Reshaping a minibinder against a DUF892 family protein

The target, a DUF892 family protein from Actinomycetota: MNTSPSIDSILEGVIMTIDDEIIPALDNPKAHASAQMIQSLLQGLRQTLPVFDASLVDEHNDMIRTLRDAAAALGDAAGPAADRVRERAQTFGSWSDLPAPSDRDDVVAAHTELGRAIEASFLDLDELQRAGVGAADDAVQVIRTHLGPRYVREAATIMVGEGMLGRN

The starting binder, 87 residues long: IFKFFYKFFQKNLKRFERLLRIVESGSILDEEERKEVIEILIQKSKQFKKFLKKFLKFFDDDDDEDFKKLLKRAEEILDKLEKLLKR

The predicted pose of the binder on its target:
């Protein structure tokens, strides 16, 4: 019964069919290059899907905590930028951790919204740092602790064909 | 096929450019993370250039000026990344 094969198994089968049945039947160099480019993209997709899906869950939960913790580190500092950091912490910090029953499009949309909140708070905290607000130093560091591993993952998941550094 | 690949290459370049700005800032990542991101981006940029060059070689098109601009942007990104790694 194969009505529920994994996405990776389906991609593997398509790649093998291209290799075994389609490429040997082609006698045009442009068609060969096209098939190889398609295989490179499919193999890149196989390499990035598991990392991407796992990252959505981890990043969602981590962004909620990061927004809370940045506001906590900022404390009761005054000013509109500080108010916005705390308001985001109240709004997004009350969100549920994943997994929740939801459409994948809803999970991606939530991740986008959380990401924008992180960036907006980072900008507000940078403003507070330039204004000499000492509590902003610790709050910025909370956000940097989240951002570092995230940017490593973002670089690793750029899909450029084969999908993994040095891997072929 | 051309519309898909142009959007694909353009989207990839925007991601490279965004991450390049992150590593150039010097203030967002710690030294270990910054070096790791640079090394990954160099490898990805080299793969991206190969893919784009193969596309240009085998898909001769009067509109290839747009794709040549994308290749030039990718080369500039790789040059900047390699300079950042060598300092």
């Amino acid at each position: 019964m194969n009505t529920s094969p994994s996405i990776d198994s389906i991609l593997e089968g398509v790649i093998m069919t291209i290799d075994d049945e389609i490429i040997p039947a082609l006698d045009n160099p442009k068609a060969h290059a096209s098939a190889q480019m398609i295989q490179s993209l499919l193999q890149g997709l196989r390499q990035t899907l598991p990392v991407f899906d796992a990252s959505l869950v981890d990043e969602h939960n981590d962004m909620i905590r990061t927004l809370r913790d940045a506001a906590a580190a900022l404390g009761d500092a005054a000013g509109p930028a500080a108010d916005r950091v705390r308001e985001r912490a109240q709004t997004f910090g009350s969100w549920s951790d994943l997994p929740a029953p939801s459409d994948r499009d809803d999970v991606v949309a939530a991740h986008t919204e959380l990401g924008r909140a992180i960036e907006a708070s980072f900008l507000d905290l940078d403003e507070l740092q330039r204004a000499g607000v000492g509590a902003a130093d610790d709050a910025v560091q909370v956000i940097r602790t989240h951002l570092g591993p995230r940017y490593v993952r973002e670089a690793a998941t750029i899909m450029v064909g084969e999908g993994m550094l040095g891997r072929n | 096929i051309f519309k898909f690949f142009y959007k694909f290459f353009q989207k990839n370049l925007k991601r490279f450019e965004r991450l390049l700005r992150i590593v150039e800032s010097g203030s967002i990542l710690d030294e270990e993370e910054r070096k790791e991101v640079i090394e990954i981006l160099i490898q990805k940029s080299k793969q991206f250039k190969k893919f784009l060059k193969k596309f240009l070689k085998f898909f001769d098109d009067d509109d290839d000026e747009d794709f040549k601009k994308l290749l030039k942007r990718a080369e500039e990104i790789l040059d900047k990344l390699e300079k950042l790694l060598k300092r």

The site had two main parts. One was a target helix carrying Y151, V152, E154 and A155, which ran into a loop through I158 and V160. The other was a helical patch around target M37 and L41. The binder covered both with its first two helices and adjoining loops. All structures and outcomes here came from computational predictions evaluated at the interface, and none was measured.

1. The first design changed F to P at position 5, F to V at 8 and R to Y at 34. F5 had packed on target M37 and L41, F8 on target L41 and M159, and R34 on nothing consistently. Predicted binding was essentially unchanged, so the starting binder remained the working design. P5 only grazed the target, but V8 and binder F9 reached target M37, perhaps compensating for the missing rings.

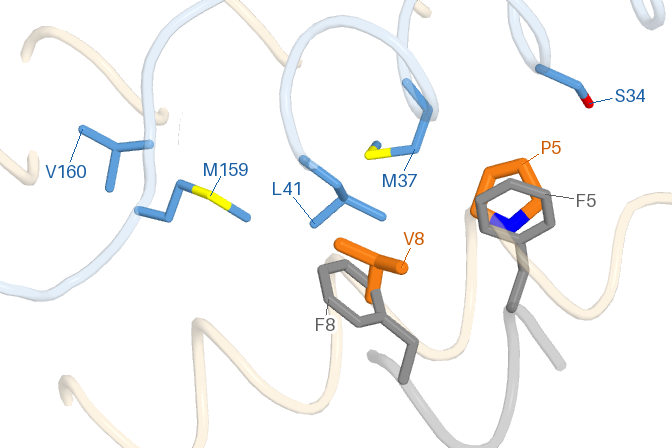
F to V at position 8 and F to P at 5 near target S34, M37, L41 and M159, with old side chains gray, new ones orange and target residues blue. Throughout, dashed lines are the polar contacts of just the one model drawn; the description keeps to bonds found in a majority of the models.

2. Next came K to Y at position 11, which had no steady contact, and F to V at 58, which rested on target A33. The pair left predicted binding about level and was not kept. Y11 found no partner and V58 still reached target A33, suggesting that this contact did not need a large ring.

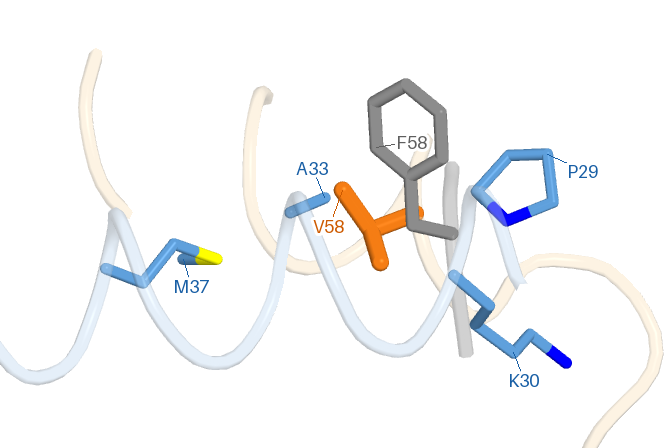
F to V at position 58, beside target P29, K30, A33 and M37.

3. This design combined F to I at position 8, F to L at 16 and S to G at 27. F8 had touched target L41 and M159, F16 target I158 and V160, and the S27 backbone had hydrogen-bonded to target R144. The set was predicted to weaken binding and was dropped. G27 kept the backbone bond, but I8 lost target M159 and L16 lost target V160. Thinner coverage of that hydrophobic loop was a plausible cause.

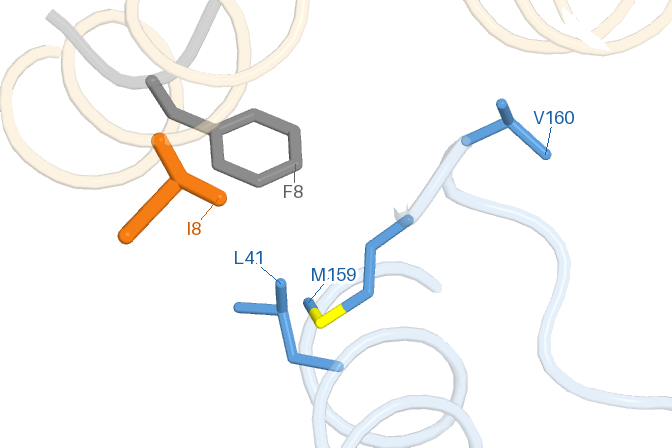
F to I at position 8, with target L41, M159 and V160.

4. The replacements were F to Y at position 8, Q to R at 47 and F to V at 58. The old residues had packed on target L41 and M159, V160, and A33, respectively. No real change in binding was predicted, and the working design stood. Y8 hydrogen-bonded to the backbone of target M159, while R47 bonded to the backbone of target G161 and formed a salt bridge with target E162. Such polar contacts may barely repay the cost of shedding water.

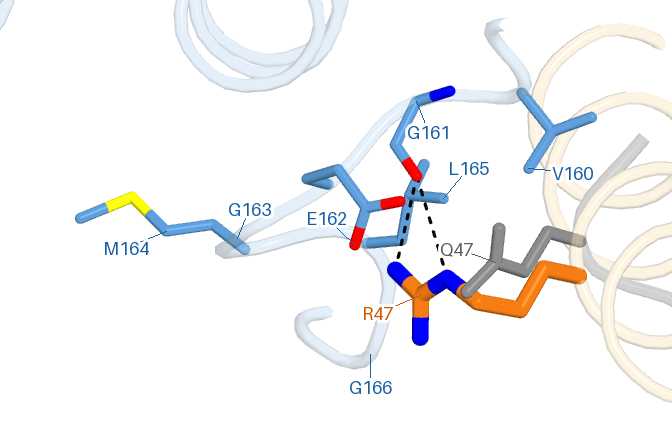
Q to R at position 47, along the target stretch from V160 to G166.

5. Here I went to V at position 22, E to R at 33 and Q to P at 43. I22 had lain against target Y151 and E33 against target G148, while Q43 had no regular partner. Together they were predicted to strengthen binding, and this became the working design. V22 stayed on target Y151, R33 packed on target P149, and P43 made no steady contact. Binder L29 gained target R144 and binder V37 gained target Y151, though some contacts elsewhere disappeared. Better seating on this helix might explain the gain, but no single replacement could be credited.

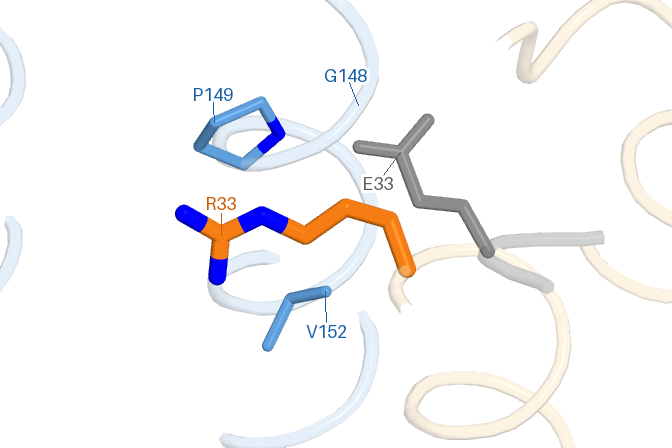
E to R at position 33, near target G148, P149 and V152.

6. I was changed to N at position 1, F to N at 8 and R to F at 15. I1 had no steady contact, F8 touched target L41, and R15 packed on target I158 while hydrogen-bonding to target T157 and the E154 backbone. Predicted binding hardly moved, and nothing was carried forward. N8 left the interface and F15 kept only the packing, so neither the ring at 8 nor the bonds from 15 appeared essential.

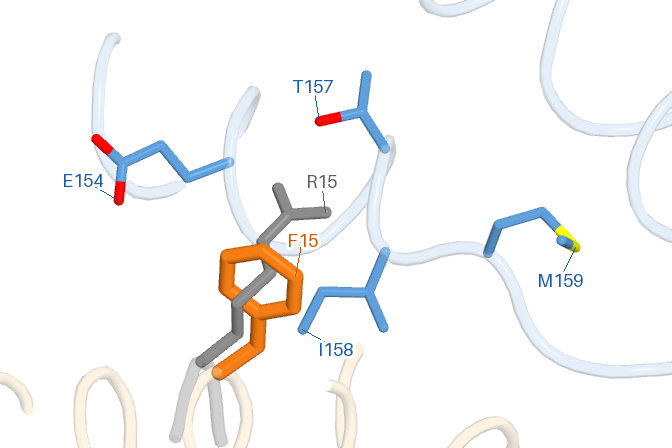
R to F at position 15, with target E154, T157, I158 and M159.

7. This design took L to Y at position 19, R to M at 33 and F to Y at 51. L19 had sat on target Y151, E154 and A155, R33 on target P149, and F51 among target M37, S40, L41 and L165. Weaker binding was predicted, so it was set aside. Y19 hydrogen-bonded to target E154 but traded A155 for I158, M33 moved to target G148, and Y51 touched only target M37 and G161. The bulkier side chains at 19 and 51 may have fitted their mostly nonpolar surroundings poorly.

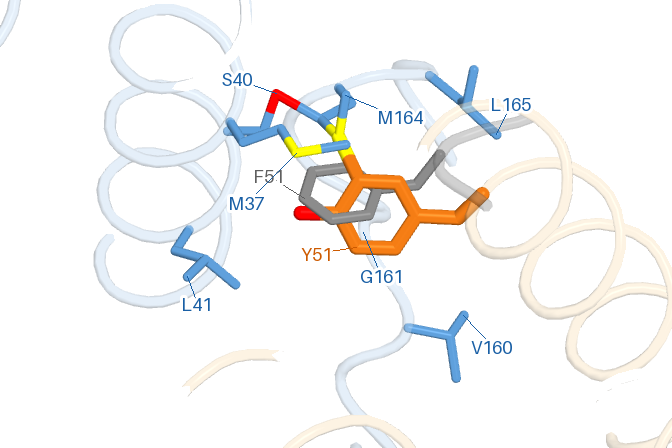
F to Y at position 51, among target M37, S40, L41, G161 and L165.

8. K to Y at position 11, still without a target partner, was paired with L to T at 29, which packed on target R144. The pair was predicted to weaken binding and was discarded. Y11 again made no steady contact, and T29 merely brushed target Q141. Because Y11 had been tolerated in design 2, position 29 was the likelier cause. Leucine can lie along an arginine's hydrocarbon stem, which the shorter threonine probably could not reach.

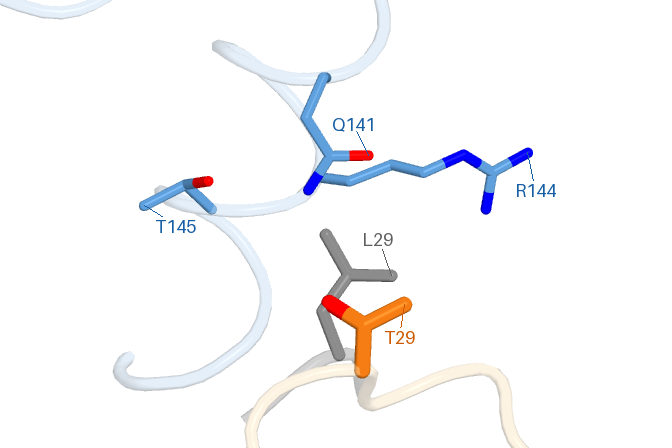
L to T at position 29, near target Q141, R144 and T145.

9. Three replacements followed: R to K at position 18, E to I at 36 and K to L at 50. R18 had formed a salt bridge with target E154, E36 had packed on target V152, and K50 had skimmed target L165. Binding was predicted to weaken, leaving the working design in place. K18 kept the bridge, I36 added target Y151, and L50 packed on target L165. However, binder V37 lost target Y151 and V152, so the branched isoleucine may have displaced a useful neighbor.

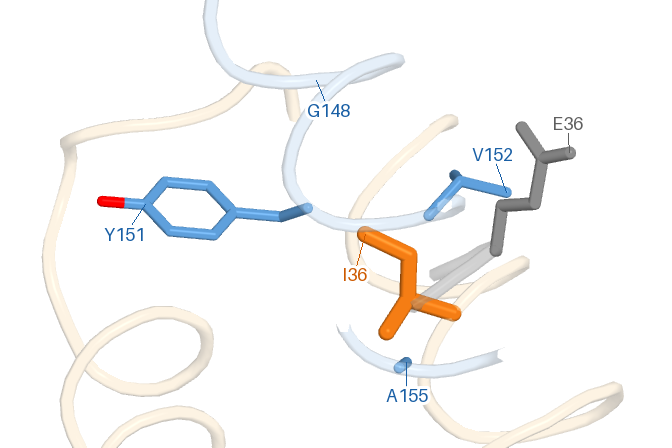
E to I at position 36, with the old binder laid onto the new pose, beside target G148, Y151, V152 and A155.

10. This design had F to I at position 8, V to T at 37 and K to I at 54. F8 had touched target L41, V37 target Y151 and V152, and K54 target L165, with a hydrogen bond to target Q36. The prediction was for weaker binding, and it was not adopted. I8 kept its contact, but T37 barely met the target and I54 lost the hydrogen bond. Either a hydroxyl on that nonpolar patch or the missing bond could have been responsible.

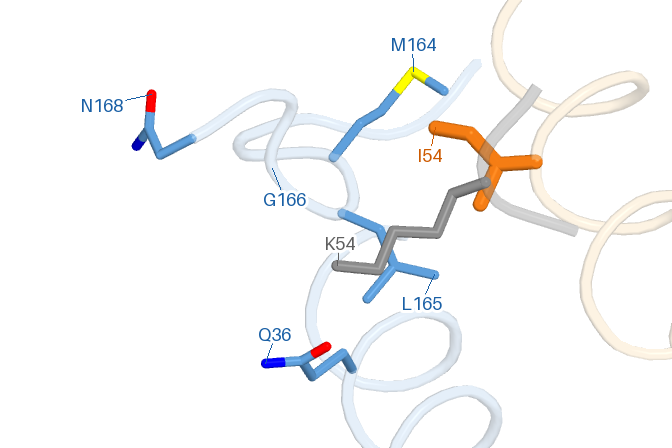
K to I at position 54, near target Q36, M164, L165 and N168.

11. F became W at position 4, where it had just grazed target L41, and R became P at 33, where it had packed on target P149. These were predicted to strengthen binding, and both entered the working design. W4 packed properly on target L41, while P33 and binder I28 settled on target G148. The larger ring probably closed a gap, and compact proline may have suited the flat surface that glycine leaves, though their effects were not separated.

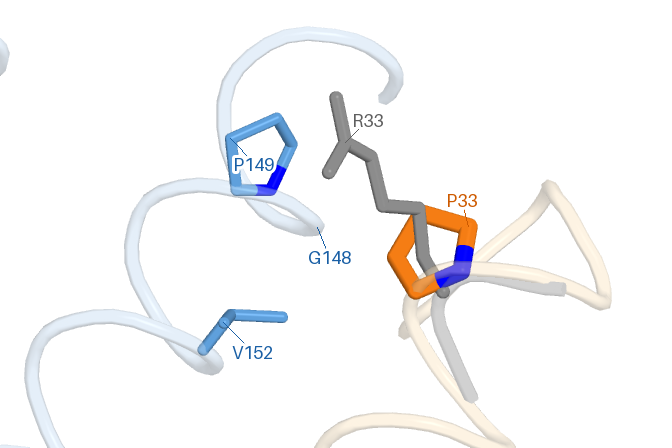
R to P at position 33, with target G148, P149 and V152.

12. The next replacements were F to Y at position 8, L to R at 19 and D to Y at 61. F8 had packed on target L41, L19 on target Y151, E154 and A155, and D61 had formed a salt bridge with target K30. The design was predicted to weaken binding sharply and was rejected. R19 barely touched the target, Y61 lost the bridge, and binder R18 lost its own bridge to target E154. With Y8 tolerated earlier, suspicion fell on the broken ion pairs and on putting a charge in leucine's packing site.

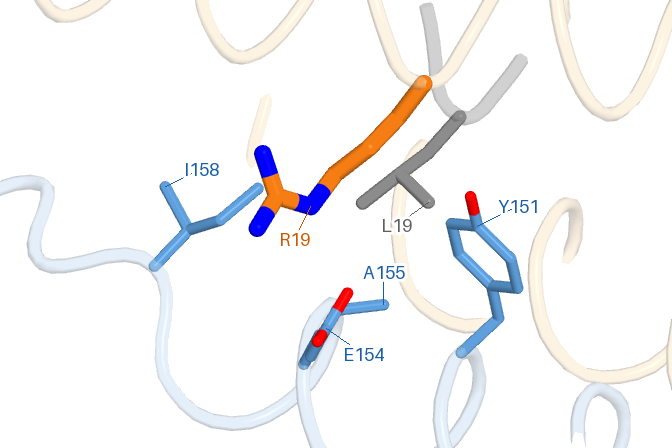
L to R at position 19, facing target Y151, E154, A155 and I158.

13. F to V at position 8 came with Q to L at 47. F8 had rested on target L41, and Q47 had packed on target V160 and G161 and hydrogen-bonded to the G161 backbone. Predicted binding weakened, so neither was kept. V8 scarcely reached target L41, and L47 moved to target L165. Leucine cannot supply the side-chain hydrogen bond that both glutamine and arginine had made here, which may have mattered.

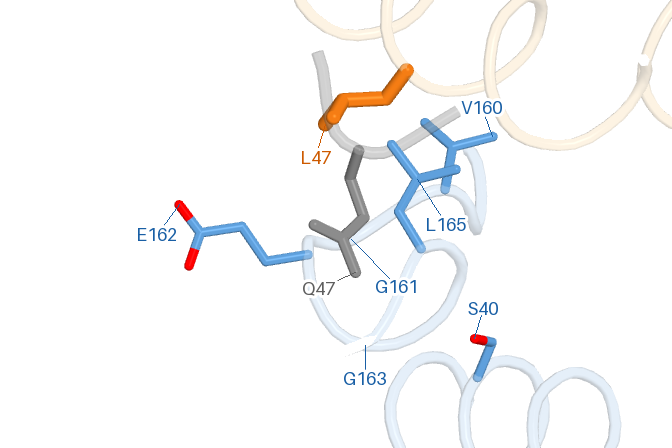
Q to L at position 47, near target V160, G161, E162 and L165.

14. This design changed L to Y at position 19, L to Q at 29 and F to T at 59. L19 had covered target Y151, E154 and A155, L29 target R144, and F59 target S34 and M37. It was predicted to weaken binding and went no further. Y19 again bonded to target E154 while losing A155, Q29 added a hydrogen bond to target Q141, and T59 had no steady contact. The new bonds apparently did not make up for lost packing.

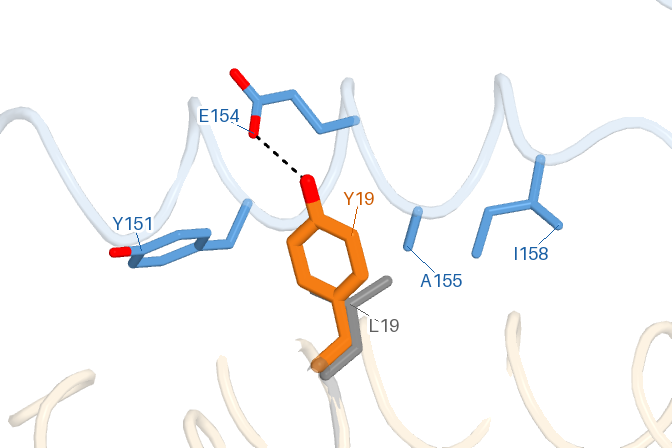
L to Y at position 19, beside target Y151, E154, A155 and I158.

15. K went to A at position 44 and F to R at 48. K44 had packed on target A156 and hydrogen-bonded to the backbones of target A156 and I158, while F48 lay on target V160. Much weaker binding was predicted, and the pair was abandoned. The binder shifted, with A44 touching target M159, and R48 packing on target V160 and bonding to the I158 backbone. Lysine can satisfy exposed carbonyls at a helix end, so an anchor may have been lost, although the charge at 48 could also have hurt.

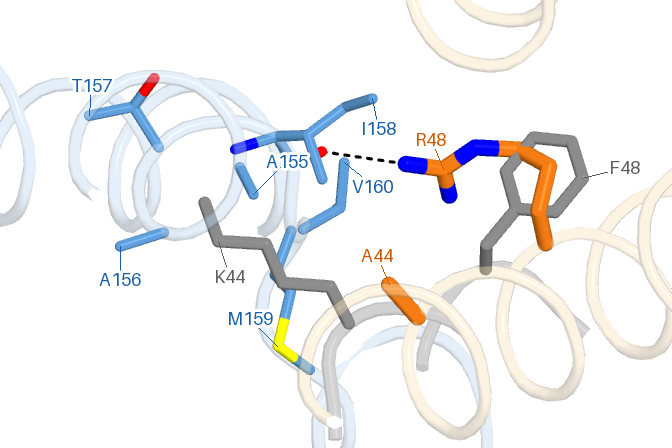
K to A at position 44 and F to R at 48, along target A155 to V160.

16. The replacements here were F to R at position 5, I to V at 28 and I to M at 40. F5 had brushed target L41, I28 had packed on target G148 and Y151, and I40 on target A155 and A156. The combination was predicted to weaken binding and was not retained. R5 hydrogen-bonded to target S34 and M40 added target V152, but V28 made only glancing contacts. Valine may have been too short to hold the binder's loop against target Y151.

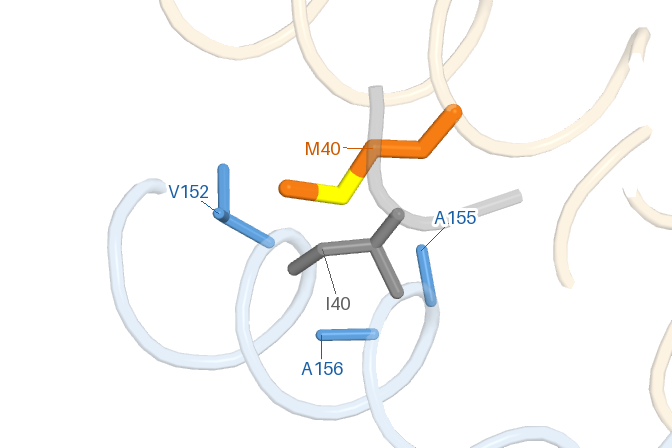
I to M at position 40, with target V152, A155 and A156.

17. F was replaced with V at position 8, L with F at 19 and F with N at 59. Their partners had been target L41 for F8, target Y151, E154 and A155 for L19, and target S34 and M37 for F59. Binding was again predicted to weaken, and the working design was unchanged. F19 kept leucine's contacts and added target I158, but binder L41 lost target A155, V8 made no steady contact, and N59 only grazed target K30. Crowding at 19 or the missing ring at 59 could each account for it.

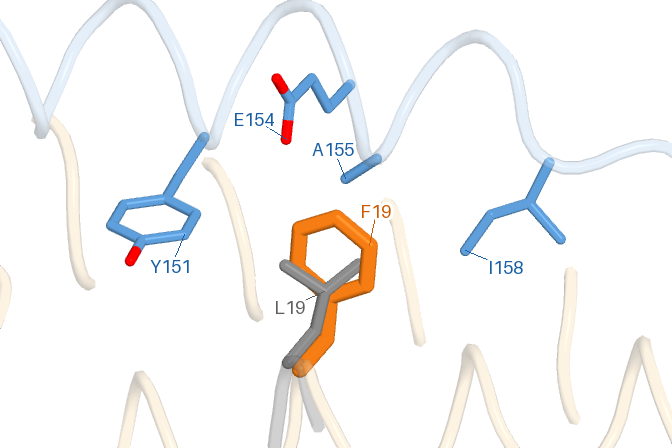
L to F at position 19, against target Y151, E154, A155 and I158.

The best overall was design 11, predicted to bind far more strongly than the start, with a confidently modelled interface. It carried F to W at position 4, I to V at 22, E to P at 33 and Q to P at 43.

Its sequence: IFKWFYKFFQKNLKRFERLLRVVESGSILDEEPRKEVIEILIPKSKQFKKFLKKFLKFFDDDDDEDFKKLLKRAEEILDKLEKLLKR

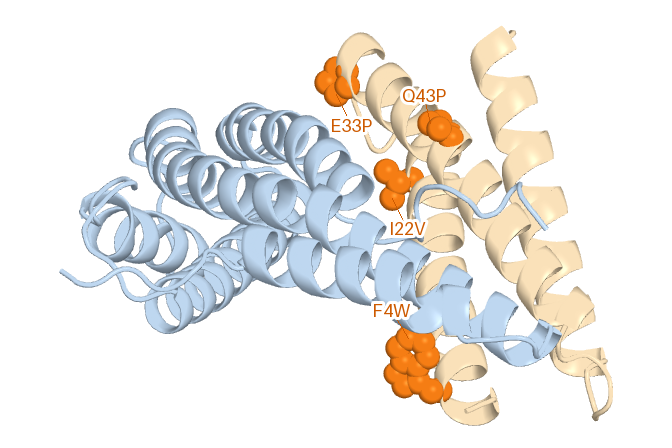
The whole final complex, with the target pale blue, the binder pale orange and side chains that differ from the start as orange spheres.

Since replacements always came in groups, preferences at single positions remained inferences. The predictions favored aliphatic side chains along the target helix from R144 to A156, supplied by binder L19, V22, I28, L29, V37 and I40, with P33 against target G148. Every design that enlarged L19, or shortened I28 or L29, fared worse. Aromatic rings seemed to suit the other hydrophobic surfaces, with binder F16 and F48 on target V160, and W4, F51 and F59 on the target M37 and L41 patch.

The favored polar contacts were binder K44 and Q47 to the target backbone between A156 and G161, binder K54 to target Q36, and salt bridges from binder R18 to target E154 and binder D61 to target K30. Binder positions 8, 11, 15 and 58 looked more forgiving. The predictions argued against charges at 19 or 48, removing the lysine at 44, and giving up close nonpolar packing to gain a hydrogen bond.